Side-chain swaps in a minibinder against an HTH luxR-type domain-containing protein

The target was an HTH luxR-type domain-containing protein from Pseudomonadota.

Target sequence: MNLNTHETDLVFSIMRDLSGDFDHAQVRQRVGSRLLELLNAEYFASFVWDQDANKFLSCVQINMCLDNLSRYEAYYQFHDPITPMLQRRRKATPVSQVLSHKRLVKTEFFNDFLKQDGLCYGINYFAYDRGTNIGDVRVWRGKSAEDFSARDAMIIDAIGPSFVNALIRAHKLDETLPALRFSQISAQLQLTNREVEIADMLVVGFTDNEICQKLCFSKSTLRTHIGSIFRKSDLNRRTQLSQFLADQVNLLH

Starting binder sequence: GIYFGVELTPEQAKTVKRELRKIKRAFKEAMKKGDKDALQSAAASFQALYDAVYEIKERRERQ

Co-folded model of the target and the binder:
Amino acid sequence: MNLNTHETDLVFSIMRDLSGDFDHAQVRQRVGSRLLELLNAEYFASFVWDQDANKFLSCVQINMCLDNLSRYEAYYQFHDPITPMLQRRRKATPVSQVLSHKRLVKTEFFNDFLKQDGLCYGINYFAYDRGTNIGDVRVWRGKSAEDFSARDAMIIDAIGPSFVNALIRAHKLDETLPALRFSQISAQLQLTNREVEIADMLVVGFTDNEICQKLCFSKSTLRTHIGSIFRKSDLNRRTQLSQFLADQVNLLH
Amino acid sequence: GIYFGVELTPEQAKTVKRELRKIKRAFKEAMKKGDKDALQSAAASFQALYDAVYEIKERRERQ
């Protein structure tokens, strides 16, 4: 099965869009936006497997409910009947290939999580670097649409290597500036990887709403994490946190 | 000409055009054969070409 000229041009356009210097979330946001357009789909989610927390974190989303995604992070991912099987496929895979749609719609996961956002038919791609899961693409359509085809999977697979390369490049950039600062300081403060992500965004100047959006948190979940950061750092204001972290950057030179 | 948003000399543009054509051909052949290793190589070549063109822009801005 071959891509037509229009599809090929879109794929190369996406490859170009992914070639710049972007952070990990920006890469996933960009590919998500383009895949929704290219595949005529409505919903996008992307997670990163966190080896230390042994779970999916760092959600990027389009058109999904942030409260529901916060529940995925905290609960539904541990009752997920499809993702473990999809991860093993190492290629773009419609959800129906690992669990028939008839069976999926009878599960708690579908009825209590997917359906709440209107998700019905899905296709996933998991990016790996030397055997390590470094991020994913999860595209969904509503019940009034059709399931994803072999052609849809082929299009995602065509983009796959560029997505992997962009995530690897983004990871290196995160490590050289904010991640390096926070990983060294986080060990001293005993911050979790999640708390490091939030602290980095606070220092850069992201608002609570922006942090909730990028990390797929409810505001109450975010406040809990921010409280933990301030307790561990013995600080009580964002300005103090920014100054404290800026002072620690000088020690890293 | 302009490649990846960077204005190139005629000689630079000629080289980039030739390399991009090679990459596109390799990409299409890899897709036709379902050759994942060849597809990965084509994507890496595209990134390398993008980086080379971007370095030209960076050098101009430093001068």
């Amino acid at each position: 099965m071959n891509l037509n000229t229009h599809e090929t041009d879109l794929v190369f356009s996406i490859m170009r869009d992914l070639s710049g210097d972007f952070d990990h979330a920006q890469v996933r946001q960009r590919v998500g936006s383009r895949l929704l357009e290219l595949l005529n789909a409505e919903y996008f989610a992307s997670f990163v497997w966190d080896q230390d927390a042994n779970k999916f974190l760092s959600c990027v989303q389009i058109n999904m409910c942030l409260d529901n995604l916060s529940r995925y992070e905290a609960y539904y991912q541990f009752h997920d009947p499809i993702t473990p099987m999809l991860q093993r496929r190492r290629k773009a895979t419609p959800v129906s290939q690992v669990l028939s749609h008839k069976r999926l719609v009878k599960t708690e996961f579908f009825n209590d999580f997917l359906k709440q956002d209107g998700l019905c038919y899905g296709i996933n791609y998991f990016a790996y670097d030397r055997g390590t899961n470094i991020g994913d693409v999860r595209v969904w359509r509503g019940k009034s649409a059709e399931d994803f085809s072999a052609r849809d999977a082929m299009i995602i697979d065509a983009i796959g290597p560029s997505f992997v390369n962009a995530l690897i490049r983004a990871h290196k950039l995160d490590e050289t500036l904010p991640a390096l600062r926070f990983s060294q300081i986080s060990a001293q403060l005993q911050l979790t990887n999640r708390e490091v992500e939030i602290a980095d965004m606070l220092v850069v100047g992201f608002t609570d709403n922006e942090i909730c959006q990028k990390l797929c948190f409810s505001k109450s979940t975010l406040r809990t994490h921010i409280g933990s950061i301030f307790r561990k750092s013995d600080l009580n204001r964002r300005t103090q946190l920014s100054q404290f972290l800026a002072d620690q950057v000088n020690l890293l030179h | 000409g302009i490649y990846f948003g960077v204005e190139l000399t005629p000689e630079q543009a000629k080289t980039v055009k030739r390399e991009l054509r090679k990459i596109k051909r390799a990409f299409k052949e890899a897709m036709k054969k379902g050759d994942k290793d060849a597809l990965q190589s084509a994507a890496a070549s595209f990134q390398a070409l993008y980086d080379a063109v971007y370095e030209i822009k960076e050098r101009r801005e430093r001068q």

All structures and changes in binding described here came from prediction, not measurement.

Trial 1 made the swap K24T in the binder's first helix, and the variant ranked far worse than the start. K24 had formed a salt bridge with target D9 and rested against target F12. With threonine, no reliable complex was predicted. Lysine offers a hydrocarbon stem and a charged tip, and a short, neutral side chain probably could replace neither.

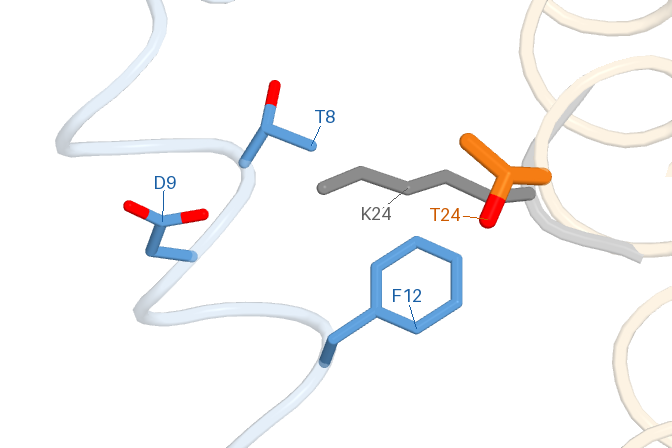
K24T laid onto the earlier pose near target T8, D9 and F12, with the old side chain gray, the new one orange and target residues blue. These views use one predicted model apiece and draw its polar contacts as dashes; the discussion ignores those that don't recur across predictions.

Trial 2 combined M31R in the first helix with Q40F in the second, and was predicted to be highly damaging. M31 had lain against target M154 and A158, while Q40 only grazed target P161. The variant had no dependable placement. A charge on that nonpolar patch was a plausible cause, but the two swaps were not separated.

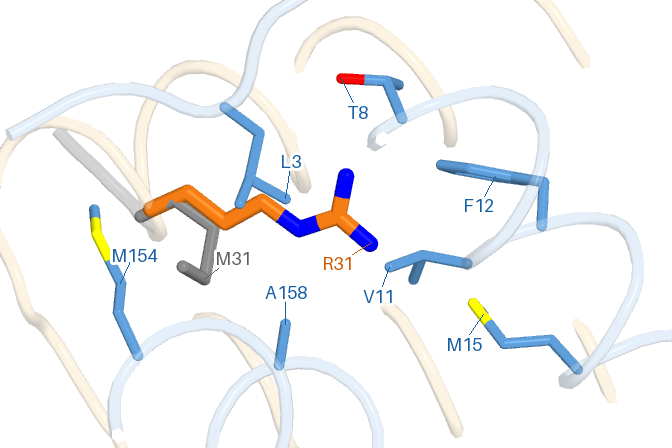
M31R laid onto the earlier pose, with target residues including M154 and A158.

In trial 3, K24L and L39S together ranked far worse, leaving the binding geometry uncertain. Leucine could not retain the salt bridge to target D9, and serine removed most of a second-helix side chain that had touched target P161. Either loss could have mattered.

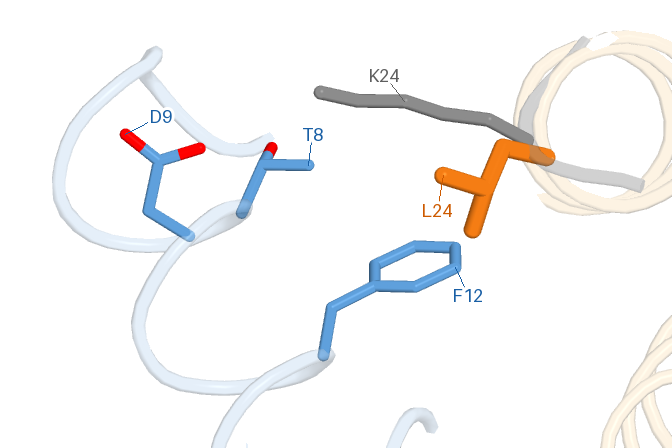
K24L on the earlier pose, beside target T8, D9 and F12.

Trial 4 tested Q47Y in the second helix, which ranked worse. Glutamine had hydrogen-bonded to target S19 and R169. Tyrosine still touched S19 but bonded instead to target S162 and the backbone of M15. Elsewhere, binder K32 gained target N2, while binder F4 and Y50 lost target R16 and G20, respectively. The new contacts apparently did not repay those given up.

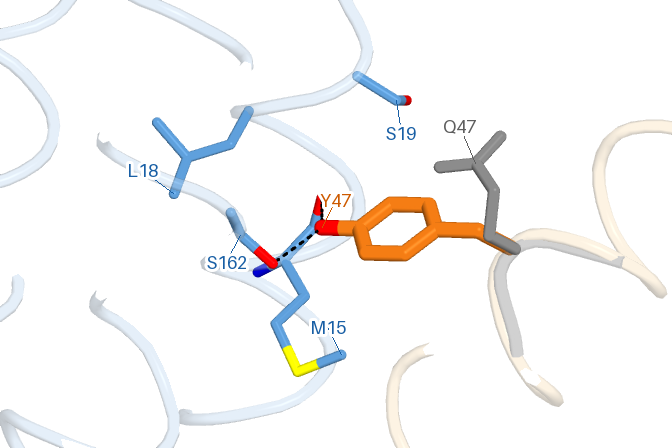
Q47Y in the new pose, among target M15, L18, S19 and S162.

The swap in trial 5, K24S, was predicted to be very damaging, and no convincing complex emerged. Like threonine, serine lacked the charge to pair with target D9 and probably the reach to cover target F12. Polarity alone seemed insufficient here.

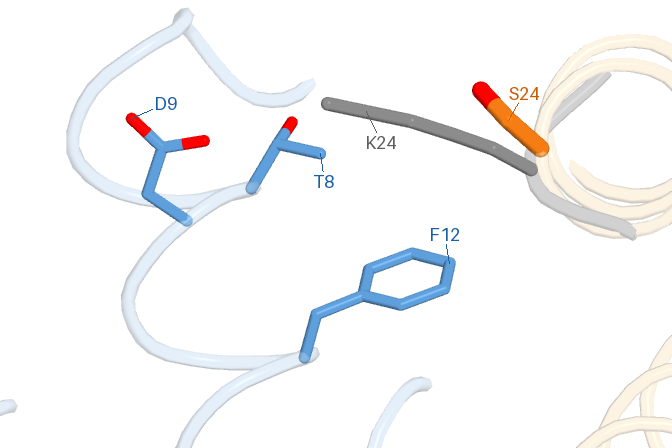
K24S overlaid on the earlier pose at target T8, D9 and F12.

Trial 6 introduced M31E and ranked far worse than the start, still the best design so far. Methionine had fitted against target M154 and A158, whereas the glutamate variant could not be placed reliably. Burying a carboxylate costs it favorable interactions with water, and this patch likely offered little in return.

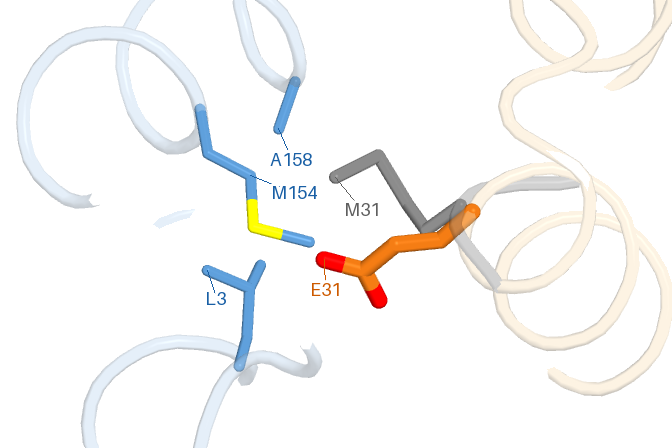
M31E on the earlier pose, near target L3, M154 and A158.

Trial 7 made the first-helix swap K28R, which ranked better and was carried forward. Lysine had leaned on target T8, and arginine made only glancing contact with target N2, L3 and T8. Its broader charged group may have suited the nearby polar atoms, but such light contacts did not clearly explain the gain.

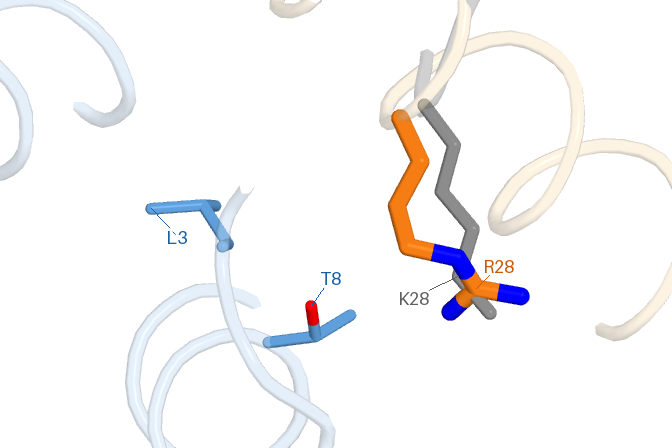
K28R beside target L3 and T8.

In trial 8, Y50S in the second helix ranked far worse than the new best design so far. Tyrosine had covered target S19 and G20, and with serine the prediction gave no trustworthy arrangement. Small target residues leave backbone exposed for a broad ring to lie on, a surface that serine was probably too short to reach.

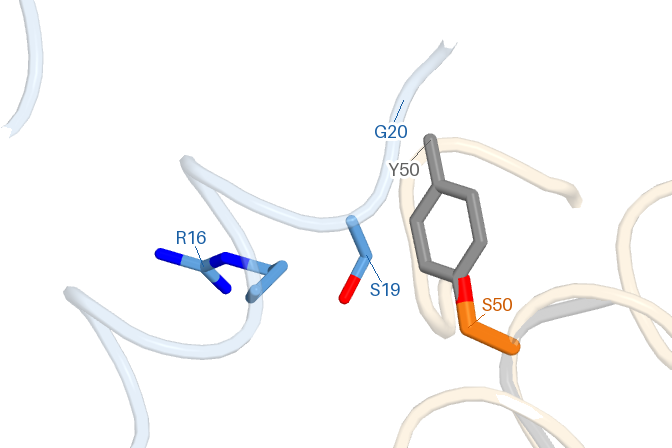
Y50S laid onto the earlier pose at target R16, S19 and G20.

Trial 9 tested F27S and was predicted to be severely damaging. From the first helix, F27 had nestled among target V11, F12, M15 and A158. The serine variant lacked a credible binding mode, suggesting that covering this hydrophobic patch was central to the interface.

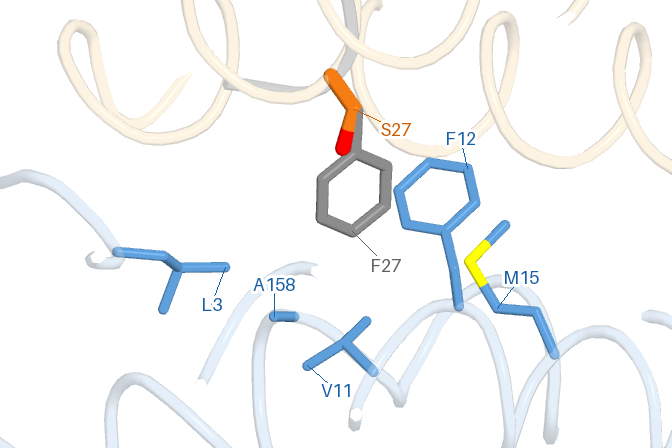
F27S on the earlier pose, among target L3, V11, F12, M15 and A158.

Trial 10 placed A43F in the second helix, a swap predicted to be advantageous and kept alongside K28R. Alanine had touched target P161, whereas phenylalanine reached target V11, F12 and M15, and the binder shifted. Its F27 left target M15 and A158 and gained T8, and its L39 lost target P161. Binder M31 now met target M1, adding a hydrogen bond between their backbones. The new ring probably filled hydrophobic space that alanine had left open, though the rearrangement may also have contributed.

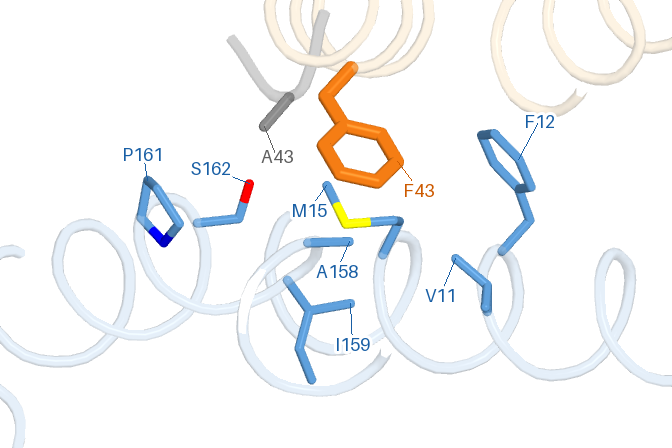
A43F with target residues including V11, F12, M15 and P161.

Trial 11 applied M31R alone to this design, and it ranked far worse. Methionine had been sitting against target M1, L3 and A158, and arginine left the complex poorly defined. Since glutamate had also fared badly in the earlier pose, this nonpolar site appeared to disfavor either charge.

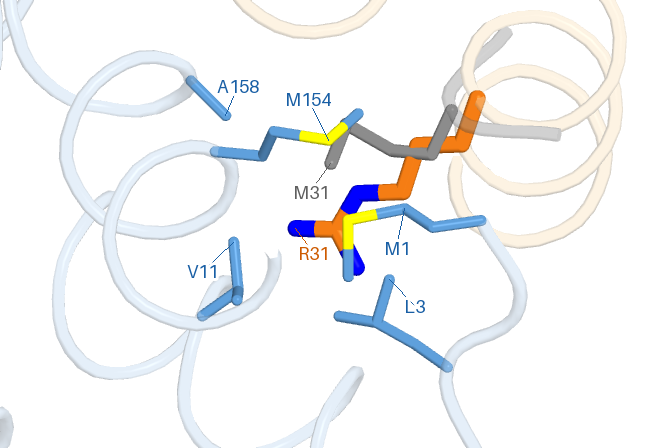
M31R overlaid on the earlier pose near target M1, L3, M154 and A158.

In trial 12, F43Y was predicted to be highly damaging. Phenylalanine had pressed against target V11, F12 and M15, yet with one added hydroxyl no reliable placement was found. That group may have been crowded, or buried without a good hydrogen-bond partner.

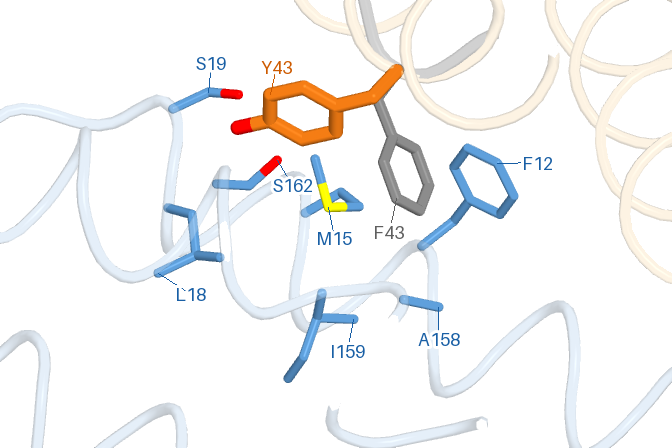
F43Y on the earlier pose, with target residues including F12, M15 and I159.

Trial 13 tried F43W, which also ranked far worse. Tryptophan kept the contacts with target V11, F12 and M15 and added a hydrogen bond to the backbone of target A158. However, binder F27 lost target T8, and binder M31 lost target L3. The larger ring may have eased its neighbors off the surface. Together with tyrosine, it pointed to a site closely matched to phenylalanine.

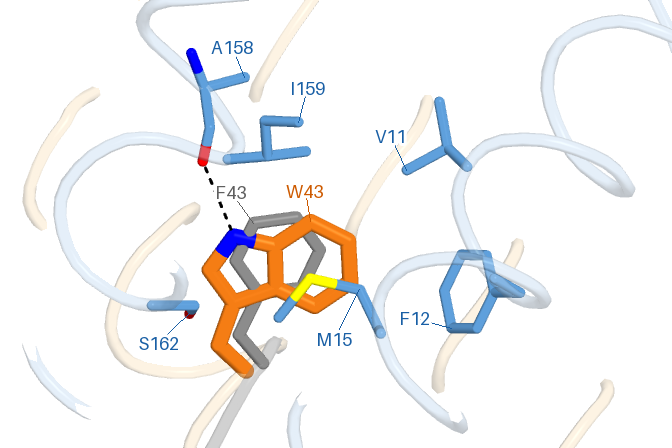
F43W among target V11, F12, M15 and A158.

Trial 14 made the swap Y50F, which was predicted to be tolerated, ranking about level, and was not kept. Tyrosine had touched target S19 in this pose, and phenylalanine lay across target R16, S19 and G20. Set beside Y50S, this implied that the ring mattered and the hydroxyl was dispensable.

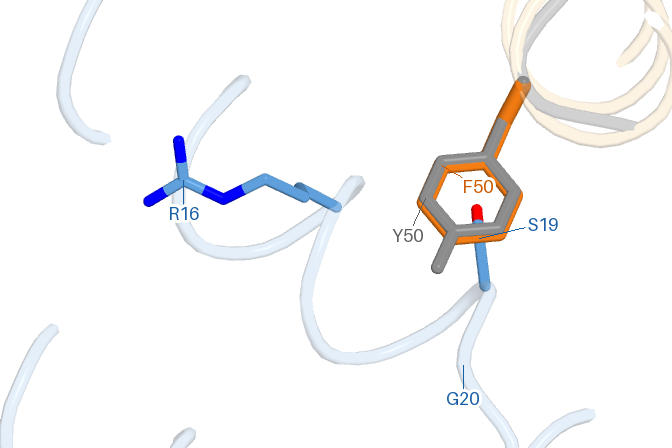
Y50F in the new pose, beside target R16, S19 and G20.

With I23N in the first helix, trial 15 ranked far worse. Isoleucine had rested on target F12, and the asparagine variant had no well-supported position on the target. A polar amide was presumably a poor substitute for hydrocarbon against that ring, and it may also have weakened the binder's helix.

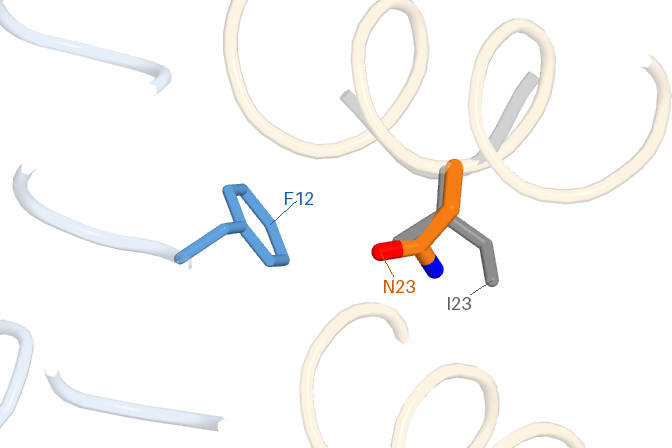
I23N laid onto the earlier pose next to target F12.

Trial 16 paired F27A with M31L and was predicted to be very damaging. F27 had contacted target L3, T8, V11 and F12, of which alanine kept only F12. Leucine retained the backbone hydrogen bond to target M1 and contact with target L3, but no longer packed against M1 or A158. The binder moved, and its K24 lost both target T8 and the salt bridge to D9, although its Q47 gained a bond to the target S19 backbone and its Y50 reached target G20. Losing the ring was a likely cause, given F27S, but leucine's share remained unknown.

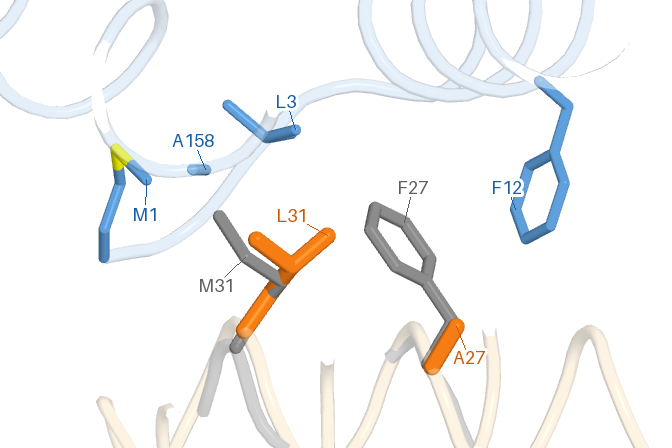
F27A and M31L in the new pose, with target M1, L3, F12 and A158.

Trial 17 combined K32V in the first helix with Q40D in the second and ranked about the same, so neither was kept. Valine preserved the backbone hydrogen bond to target M1, which needs no particular side chain, and added contact with target N2. Aspartate gave up glutamine's contact with target P161. The effects could have been small or could have cancelled.

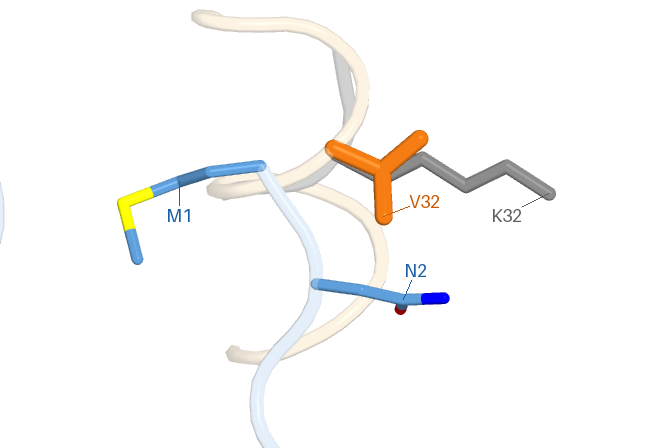
K32V beside target M1 and N2.

Trial 18 brought L39V and Y54Q into the second helix, and the pair ranked better and was retained. Valine touched target A158, as leucine had, while neither residue at position 54 made lasting contact with the target. Binder Q40 gained a hydrogen bond to the backbone of target A158, and binder Y50 regained target G20. The smaller valine may have let the helix settle closer, but neither swap could be credited alone.

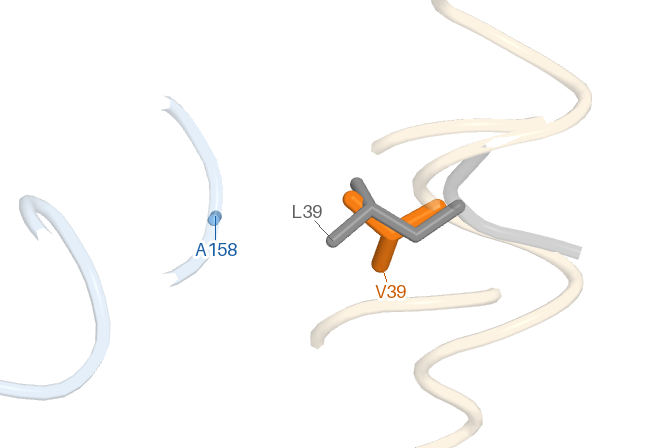
L39V next to target A158.

The best design overall carried K28R, L39V, A43F and Y54Q, and ranked far better than the start, with a confidently predicted interface.

Final binder sequence: GIYFGVELTPEQAKTVKRELRKIKRAFREAMKKGDKDAVQSAFASFQALYDAVQEIKERRERQ

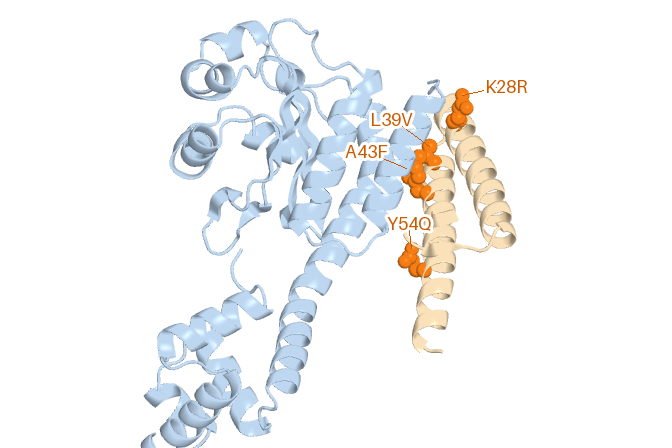
The whole final complex, with the target pale blue, the binder pale orange and the side chains from K28R, L39V, A43F and Y54Q as orange spheres.

The predictions favored a binder that covered the target's hydrophobic patch around V11, F12, M15 and A158. Phenylalanines at binder positions 27 and 43 did this, supported by nonpolar I23, by M31 against target M1, L3 and A158, and by F46, which was never varied. Around that center, they favored lysine at 24 to pair with target D9, arginine at 28, which finally bonded to the target L3 backbone, glutamine at 47 to bond with target S19, and an aromatic ring at 50 over target S19 and G20. Binder positions 32, 39, 40 and 54 accepted some change, though only paired swaps tested them. The predictions disfavored charge at 31, a polar residue at 23, loss of the lysine at 24, small side chains at 27 or 50, tyrosine at 47, and either a hydroxyl or a larger ring at 43.